# Substitutions at the interface of an antibody Fv with a PqqD family protein

The starting design is an antibody Fv directed against a PqqD family protein from Hoeflea, possibly a single domain of it.

Target sequence: MTLDPQSRFKLSDKATFRSVGDNGVILNTATGQIYSCNSTAEAFLRHMDGHRDLGETADAVCGEFDIEREVLLSDLEELLTYLQSEGVLDHIDAEH

Starting design: VH: EVKLEESGGGLVQPGGSMKLSCATSGFTFEDRNMDWVRQSPEKGLEWVAEIQTKENNYATYYAESVKGRFTISRDDSKRRVYLQMNTLRAEDTGIYYCTGQFQFIPILAYWGQGTLVTVSA VL: DVVMTQTPLSLPVSLGNQASISCRSSQSLQDSYGSNYLHWYLQKPGQSPKLLIYKASNRASGVPDRFSGSGSGTDFTLKISRVEAEDLGVYFCSQSLQYPYTFGSGTKLEIK

Modelled complex:
């Protein structure tokens, strides 16, 4: 895993997130593009509160789902990297 | 760590059959489209088949050169993908790669090491 | 089918120098949102292809920043700013905008 577990993320100012059933949807308000997220990704985005880092947020998701932490982190690295490249998620510095 | 491991390749005569298997681990298999890609000196990299997720009713797509002869399938409980190859021809010879896409986007992101299929008289 | 044409087919390079590989498609690879479904792979000797760049310009996880992709529509370029020994192998472009997915014939990056 190449992402720092102490990394933090937030939605871009040009994106909105909504839970839809057990899954999630992100809308890029600048382009109109919609991004679907599975149930563990929805839970990650729901627990992403601006204060927890990647590791802490993943732990919260593992408390909700029967998923191995390594599998979850592998999926999240792919998803978070992709959403950043699409401009709908921003990496933020670790807080003091 | 994401791993894809193909098996079932070997030597087969023209007109014969063979079934390839791909074992996967390290990602959420059930949420990903899965594909087979083959490689030969004559044709390079050639996409063969795709099977989509349960959400998309396990829809399948095939290259025209294999349609009607090959069948892709998956078993989500075992996290495996299969390729049943019937009526094999010399032109089907090559290295067959199991591939996994990114979630919800058609980018062949994860590749196995491949299994060699040789179709020869 | 979308035909993918790579140039050059062989690219000898001295270590530390820059390399540039071109890929052209017979049809636009741009979707309705402006995204280009053009991807780059590296196949090192004895290995399977590995994703380097997706959607024209995005580096896959773990790919060094000396790799960059650019272009849109039908014309795309992969650049390597300072070639290292680990970069040697065959580079393929690929499109996934429409079935069947198709690949370029490859560009072999080798020591001059």
């Amino acid at each position: 895993m190449t992402l720092d577990p102490q990394s933090r993320f937030k939605l871009s100012d040009k994106a909105t997130f909504r839970s839809v059933g057990d899954n999630g949807v992100i809308l890029n308000t600048a382009t109109g593009q919609i991004y679907s997220c599975n149930s563990t990704a929805e839970a990650f985005l729901r627990h992403m509160d601006g204060h927890r880092d990647l590791g802490e947020t993943a732990d919260a998701v593992c408390g909700e789902f029967d998923i191995e932490r390594e599998v979850l982190l592998s999926d999240l690295e792919e998803l978070l990297t992709y959403l950043q490249s699409e401009g709908v998620l921003d990496h933020i510095d670790a807080e003091h | 760590e994401v791993k894809l491991e193909e098996s079932g390749g070997g030597l087969v005569q023209p007109g014969g059959s063979m079934k390839l298997s791909c074992a996967t681990s390290g990602f959420t298999f059930e949420d990903r489209n899965m594909d087979w890609v083959r490689q030969s000196p004559e044709k390079g990299l050639e996409w063969v088949a795709e099977i989509q997720t349960k959400e998309n009713n396990y829809a399948t797509y095939y290259a025209e050169s294999v349609k009607g002869r090959f069948t892709i399938s998956r078993d989500d409980s075992k996290r495996r993908v299969y390729l049943q190859m019937n009526t094999l021809r010399a032109e089907d010879t090559g290295i067959y790669y199991c591939t996994g896409q990114f979630q919800f986007i058609p980018i062949l992101a994860y590749w196995g090491q491949g299994t060699l299929v040789t179709v020869s008289a | 089918d979308v035909v993918m044409t790579q140039t050059p087919l062989s690219l000898p390079v001295s270590l530390g120098n820059q390399a540039s590989i071109s890929c052209r498609s017979s049809q636009s690879l741009q979707d309705s949102y402006g995204s280009n479904y053009l991807h780059w792979y590296l196949q090192k000797p004895g290995q399977s292809p590995k994703l380097l760049i997706y959607k024209a310009s995005n580096r896959a996880s773990g790919v060094p920043d000396r790799f960059s992709g650019s272009g849109s529509g039908t014309d795309f370029t992969l650049k390597i700013s300072r070639v290292e020994a680990e970069d040697l192998g065959v580079y393929f472009c690929s499109q996934s905008l429409q079935y069947p997915y198709t690949f370029g014939s490859g560009t072999k990056l080798e020591i001059k």

Heavy- and light-chain residues carry the prefixes H: and L:, target residues have none, and numbering is sequential along each chain. All structures are models, and every gain, loss or retention of binding is computed rather than measured.

The Fv sits against a helical stretch of the target and the neighbouring strands. In CDR-H1, H:Thr28 hydrogen-bonds to Asp75, H:Asp31 to Asn38, and H:Arg32 forms salt bridges with Asp75 and Glu78. CDR-H3 spans Ser36, Cys37, Asn38, Glu78 and Tyr82, while the light chain reaches Gly32, Gln33, Ser85 and Glu86. This is the first working design, and each trial is compared with the best design found up to that point.

## H:Tyr110 to Glu and L:Tyr33 to Phe

With H:Tyr110 to Glu and L:Tyr33 to Phe introduced, predicted affinity falls sharply. H:Tyr110 hydrogen-bonds to Glu78 and L:Tyr33 rests against Gly32 and Gln33, but the variant cannot be placed reliably. Repulsion between the new glutamate and Glu78 is plausible, although the substitutions cannot be separated.

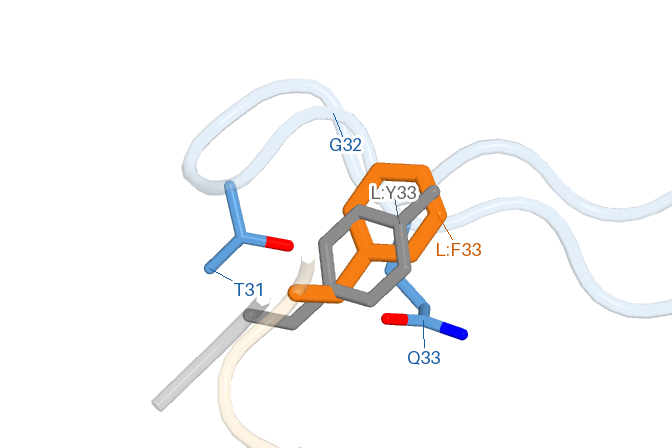
L:Tyr33 to Phe beside Thr31, Gly32 and Gln33, with the old side chain gray, the new one orange and target residues blue. Here and below, any dashes link polar atoms that lie close in one sampled model; some don't hold up in repeat predictions, and the text doesn't count them.

## H:Thr28 to Tyr

Substituting Tyr for H:Thr28 raises predicted affinity. Threonine's side-chain contacts with Asp75 go, but the backbone hydrogen bond stays, and the ring now lies against Thr40 and Ile67. H:Gln103 gains hydrogen bonds to Asp75 and Glu78, while H:Asp31 loses its bond to Asn38. The ring probably helps by covering nonpolar surface beyond threonine's reach. The variant becomes the working design.

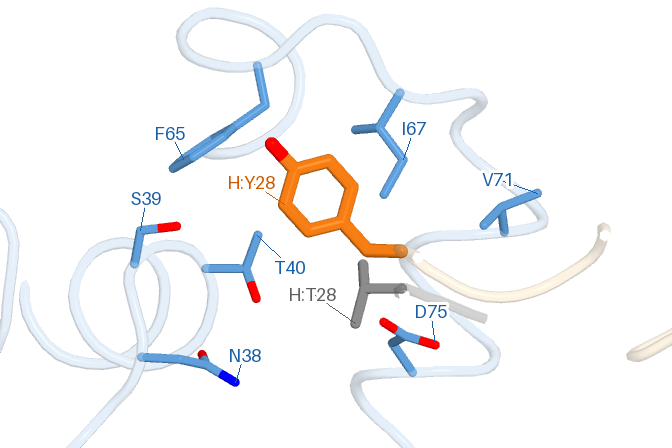
H:Thr28 to Tyr among Thr40, Phe65, Ile67 and Asp75.

## H:Glu55 to Met and H:Phe102 to Arg

The variant combining H:Glu55 to Met and H:Phe102 to Arg is predicted to grip more tightly. In CDR-H2, methionine trades a hydrogen bond to Asn23 for close contact with Asn23, Cys37 and Asn38. In CDR-H3, arginine lies against Glu78 as phenylalanine did. H:Asp31 and framework residue H:Arg79 gain hydrogen bonds to the backbones of Ser39 and Asp66, respectively. Both substitutions reduce negative charge facing an acidic target, but neither can be credited alone. Both are carried forward.

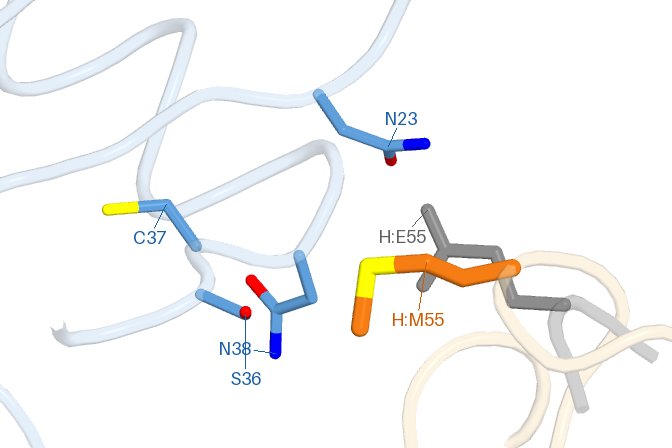
H:Glu55 to Met near Asn23, Cys37 and Asn38.

## L:Lys55 to Gln

With L:Lys55 changed to Gln, computed affinity holds about steady. This CDR-L2 lysine forms a salt bridge with Glu86 and a hydrogen bond to Tyr82, whereas glutamine only grazes them. These bonds apparently add little, perhaps because water competes for them. The working design keeps lysine.

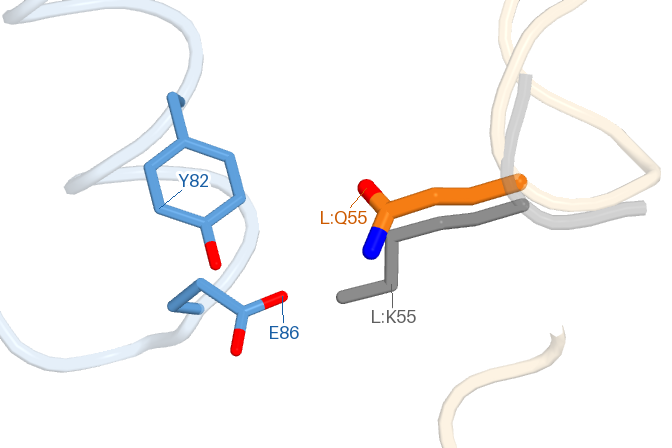
L:Lys55 to Gln beside Tyr82 and Glu86.

## H:Met55 to Tyr and H:Arg102 to His

Together, H:Met55 to Tyr and H:Arg102 to His leave predicted affinity essentially unchanged. Tyrosine keeps Asn23 but exchanges Cys37 and Asn38 for Asp22 and Ser39, and histidine touches Tyr82 as well as Glu78. Elsewhere, L:Tyr54 meets Tyr82, H:Arg79 releases Asp66 and H:Phe104 leaves Tyr35. Gains and losses may cancel, and neither substitution is kept.

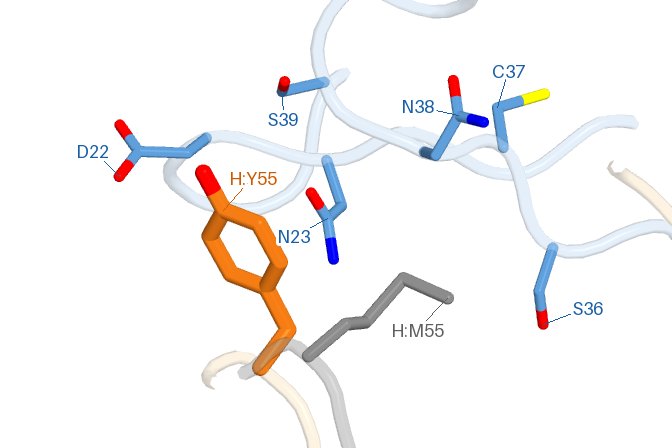
H:Met55 to Tyr near Asp22, Asn23, Cys37, Asn38 and Ser39.

## H:Arg102 to Lys

The H:Arg102 to Lys variant has a much looser predicted grip. Lysine forms a salt bridge with Glu78, which arginine simply rests against, so the contacts do not explain the loss. An added charge pair is no guarantee of a better design.

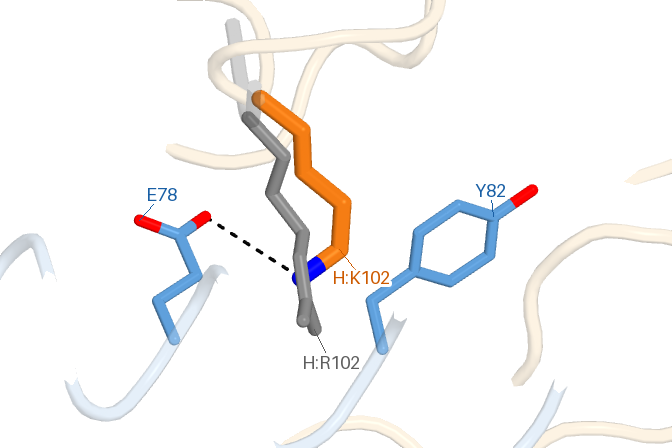
H:Arg102 to Lys beside Glu78 and Tyr82.

## H:Phe104 to Tyr

With H:Phe104 changed to Tyr, modelled affinity drops steeply. Phenylalanine nestles among Tyr35, Ser36, Cys37, Tyr82 and Leu83. Tyrosine keeps Ser36 and Cys37 but exchanges the others for Ala41 and Leu79, and the H:Gln103 backbone loses its hydrogen bond to Glu78. This largely nonpolar pocket seems unable to take a hydroxyl without displacing the ring.

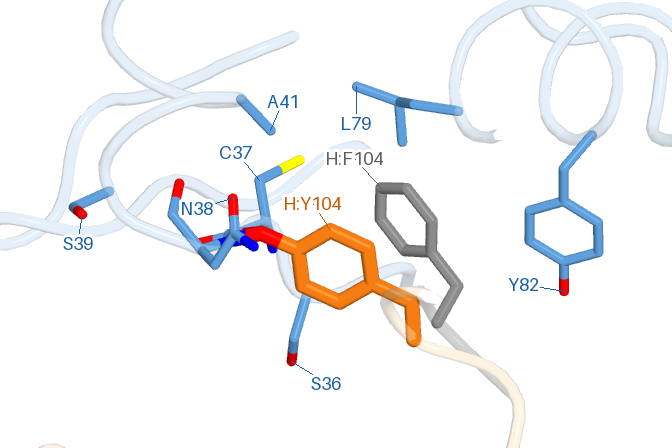
H:Phe104 to Tyr among Ser36, Cys37, Ala41, Leu79 and Tyr82.

## H:Tyr28 to Phe and H:Arg102 to Gln

Pairing H:Tyr28 to Phe with H:Arg102 to Gln raises predicted affinity. Phenylalanine keeps tyrosine's current contacts with Thr40, Phe65 and Ile67 and the backbone bond to Asp75, while glutamine stays against Glu78. L:Tyr54 gains contact with Tyr82. A ring without a hydroxyl may suit this nonpolar patch, but either substitution could be responsible. Both enter the working design.

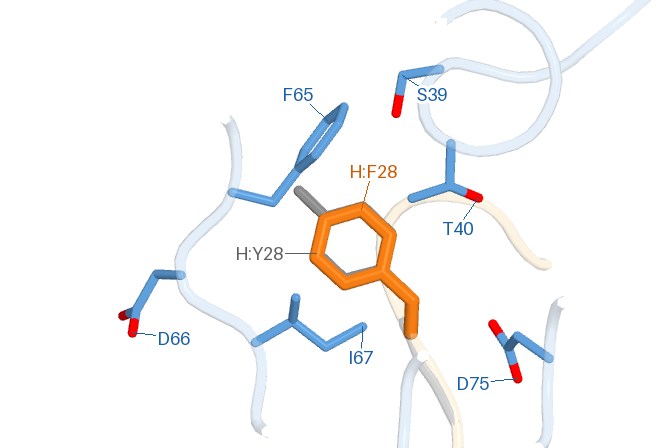
H:Tyr28 to Phe among Thr40, Phe65, Ile67 and Asp75.

## H:Phe27 to Ser

The H:Phe27 to Ser variant is predicted to hold the target far more loosely. Phenylalanine only brushes Val71 and Asp75, yet with serine no dependable binding arrangement emerges. The ring may support the shape of CDR-H1, and thus position its neighbours.

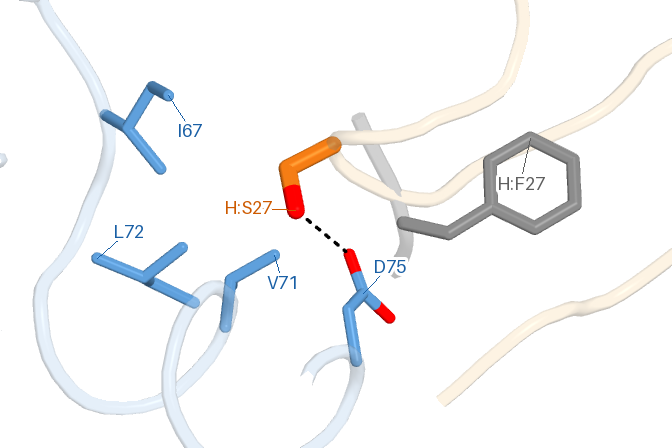
H:Phe27 to Ser near Ile67, Val71, Leu72 and Asp75.

## H:Gln102 to Asn

With H:Gln102 shortened to Asn, predicted affinity falls substantially. Asparagine still meets Glu78, but H:Asp31 loses a hydrogen bond to Thr40, H:Met55 leaves Asn38 and H:Phe104 leaves Ser36. The shorter side chain may shift how the surrounding loops sit.

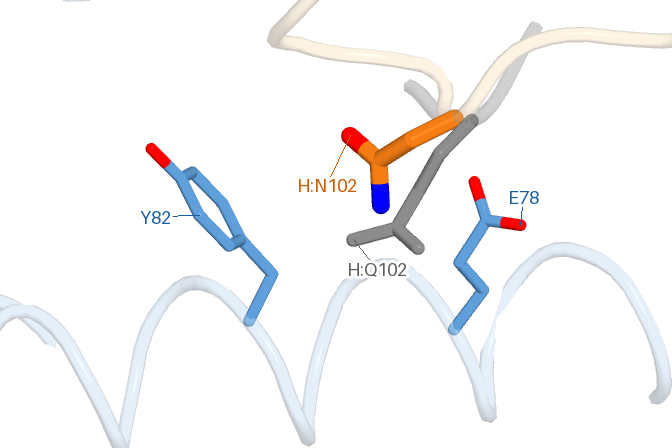
H:Gln102 to Asn beside Glu78 and Tyr82.

## H:Asp31 to Glu

Changing H:Asp31 to Glu greatly lowers computed affinity. Aspartate lies against Asn38 and Ser39 and hydrogen-bonds to the side chains and backbones of Ser39 and Thr40. Glutamate preserves all this and adds a bond to Asn38, so the contacts leave the loss unexplained. Fitting a longer side chain into the same space may carry a cost.

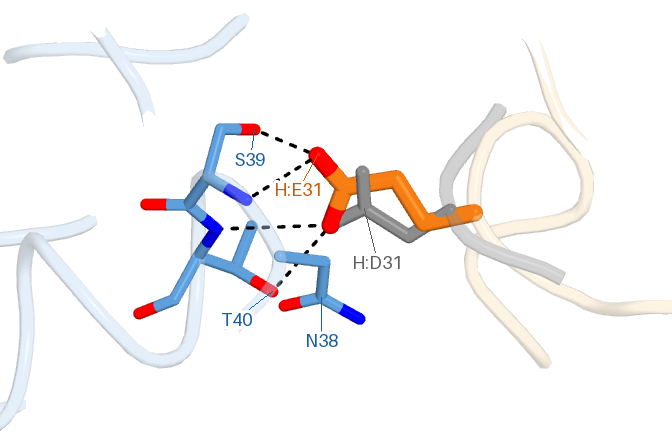
H:Asp31 to Glu beside Asn38, Ser39 and Thr40.

## H:Arg32 to His

The H:Arg32 to His variant has a looser predicted grip. Salt bridges with Asp75 and Glu78 give way to a hydrogen bond and contact with Asp75 alone, and H:Gln103 loses its bonds to both acids. Shorter and mostly uncharged, histidine probably cannot hold this network together.

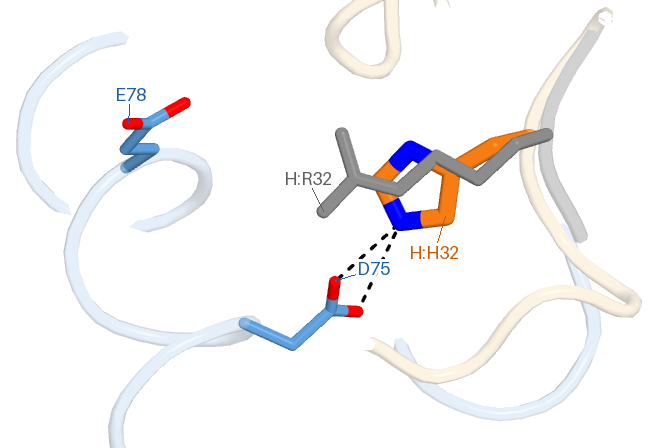
H:Arg32 to His facing Asp75 and Glu78.

## L:Tyr33 to Asn

With L:Tyr33 changed to Asn, predicted affinity falls. The CDR-L1 tyrosine covers Thr31, Gly32 and Gln33, whereas asparagine reaches only Gln33. Its new hydrogen bond there apparently does not repay the loss of a broad, flat contact.

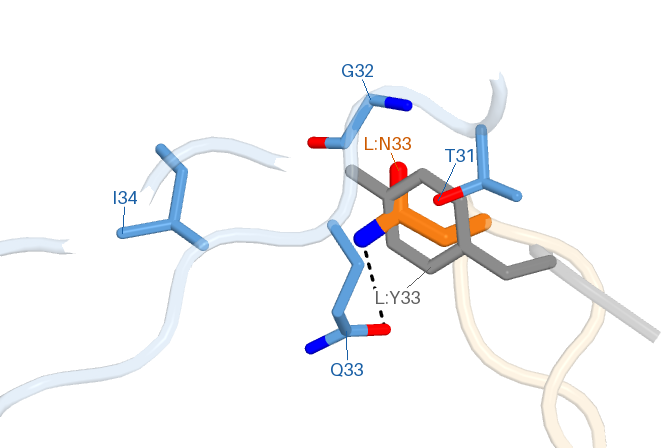
L:Tyr33 to Asn near Thr31, Gly32, Gln33 and Ile34.

## H:Asp31 to Asn and L:Tyr33 to Asn

Combining H:Asp31 to Asn with L:Tyr33 to Asn lowers predicted affinity severely. H:Asn31 bonds to the Ser39 and Thr40 side chains but no longer to their backbones, L:Asn33 scarcely reaches Gln33, and H:Phe104 loses Tyr35, Ser36 and Cys37. The fall exceeds that with L:Asn33 alone, suggesting an added cost at H:31. A carboxylate is well suited to accepting hydrogen bonds from backbone NH groups at the start of a helix, as here.

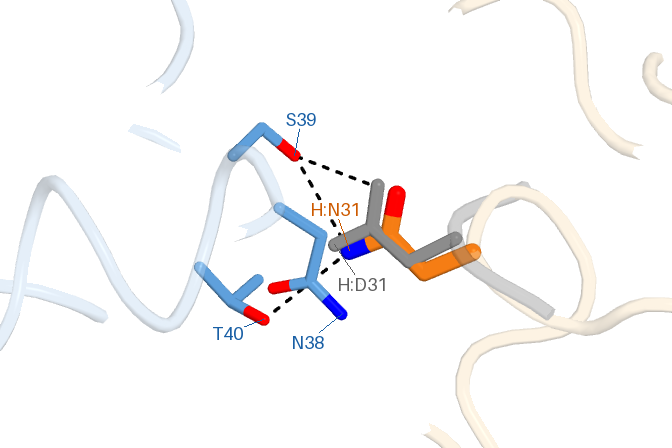
H:Asp31 to Asn beside Asn38, Ser39 and Thr40.

## L:Tyr33 to Asn and L:Lys55 to Tyr

The variant carrying L:Tyr33 to Asn and L:Lys55 to Tyr is predicted to grip far less well. It replaces the residues that contact Thr31 to Gln33 and Glu86, and its position on the target is uncertain. Since glutamine was tolerated at L:55, tyrosine's bulk seems a likelier added burden than the lost salt bridge.

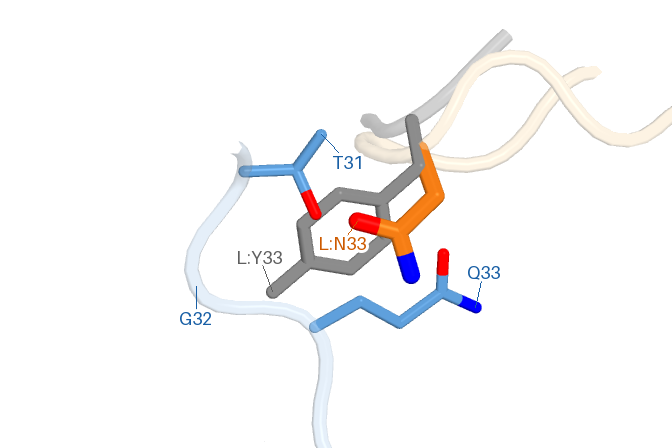
L:Tyr33 to Asn near Thr31, Gly32 and Gln33, with the variant laid onto the working design's pose.

## H:Asp31 to Thr and L:Tyr54 to Asp

With H:Asp31 to Thr and L:Tyr54 to Asp introduced, modelled affinity falls steeply. The variant lacks both the carboxylate that holds Ser39 and Thr40 and the framework ring that touches Tyr82, and it yields no trustworthy complex. Either loss could be responsible.

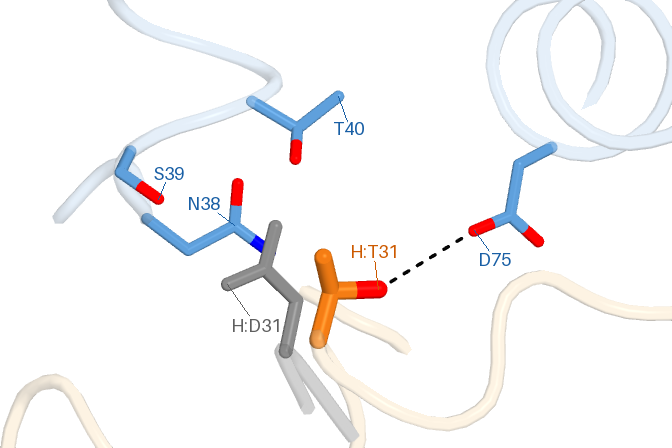
H:Asp31 to Thr near Asn38, Ser39, Thr40 and Asp75.

## H:Phe28 to Tyr and H:Gln103 to Arg

Together, H:Phe28 to Tyr and H:Gln103 to Arg greatly lower predicted affinity. Tyrosine loses contact with Phe65. Arginine keeps glutamine's bond to Asn38, reaches Thr40 and Leu79 and forms a salt bridge with Asp75, but gives up the bonds to Glu78 and the Asp75 backbone. H:Asp31 also loses Ser39. Because H:Tyr28 served in earlier working designs, crowding by arginine is the likelier cause, though it is not tested alone.

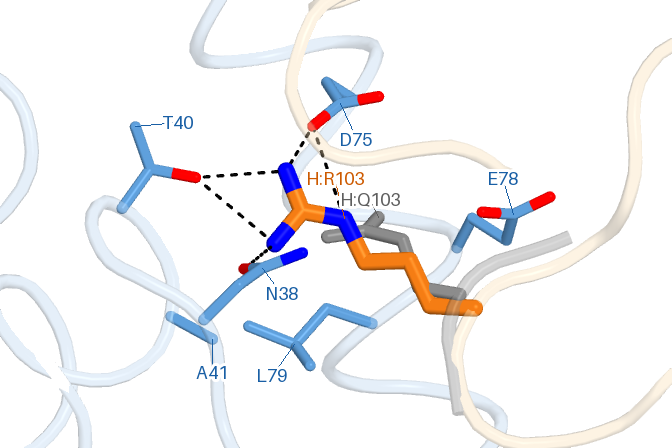
H:Gln103 to Arg among Asn38, Thr40, Asp75, Glu78 and Leu79.

## The resulting design and what the target favors

The best design overall carries H:Thr28 to Phe, H:Glu55 to Met and H:Phe102 to Gln. It is predicted to bind far better than the starting design, through a confidently modelled interface.

Final design: VH: EVKLEESGGGLVQPGGSMKLSCATSGFFFEDRNMDWVRQSPEKGLEWVAEIQTKMNNYATYYAESVKGRFTISRDDSKRRVYLQMNTLRAEDTGIYYCTGQQQFIPILAYWGQGTLVTVSA VL: DVVMTQTPLSLPVSLGNQASISCRSSQSLQDSYGSNYLHWYLQKPGQSPKLLIYKASNRASGVPDRFSGSGSGTDFTLKISRVEAEDLGVYFCSQSLQYPYTFGSGTKLEIK

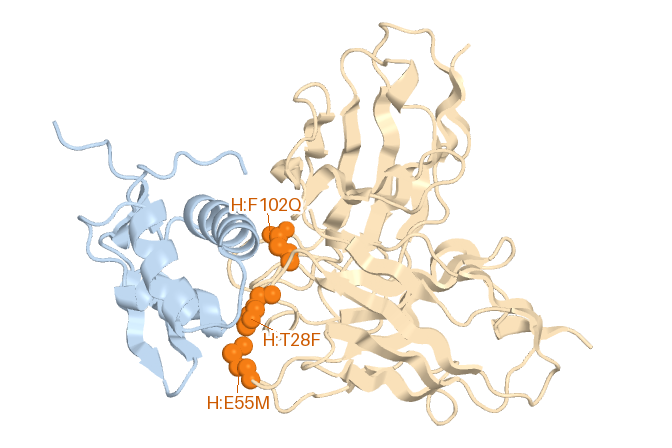
The final complex, with the target pale blue, the binder pale orange and side chains that differ from the start shown as orange spheres.

The predictions favor aromatic rings at H:28, against Thr40, Phe65 and Ile67, and at L:33, over Thr31 to Gln33, with phenylalanine specifically at H:104 in the pocket between Tyr35 and Leu83. H:Phe27 is worth keeping despite its slight contact. Between these anchors, they favor a precise polar network: H:Asp31 on Ser39 and Thr40, H:Arg32 across Asp75 and Glu78, and probably H:Gln103 linking Asn38 to those acids. H:Met55 and H:Gln102 serve well, although each arrived with another substitution, and L:55 accepts glutamine as readily as lysine.

The models argue against a hydroxyl at H:104, lysine or asparagine at H:102, and even conservative replacements of H:Asp31. Less certainly, they also disfavor acids in place of H:Tyr110 or L:Tyr54. On this target, a well-fitting side chain appears to count for more than an extra salt bridge.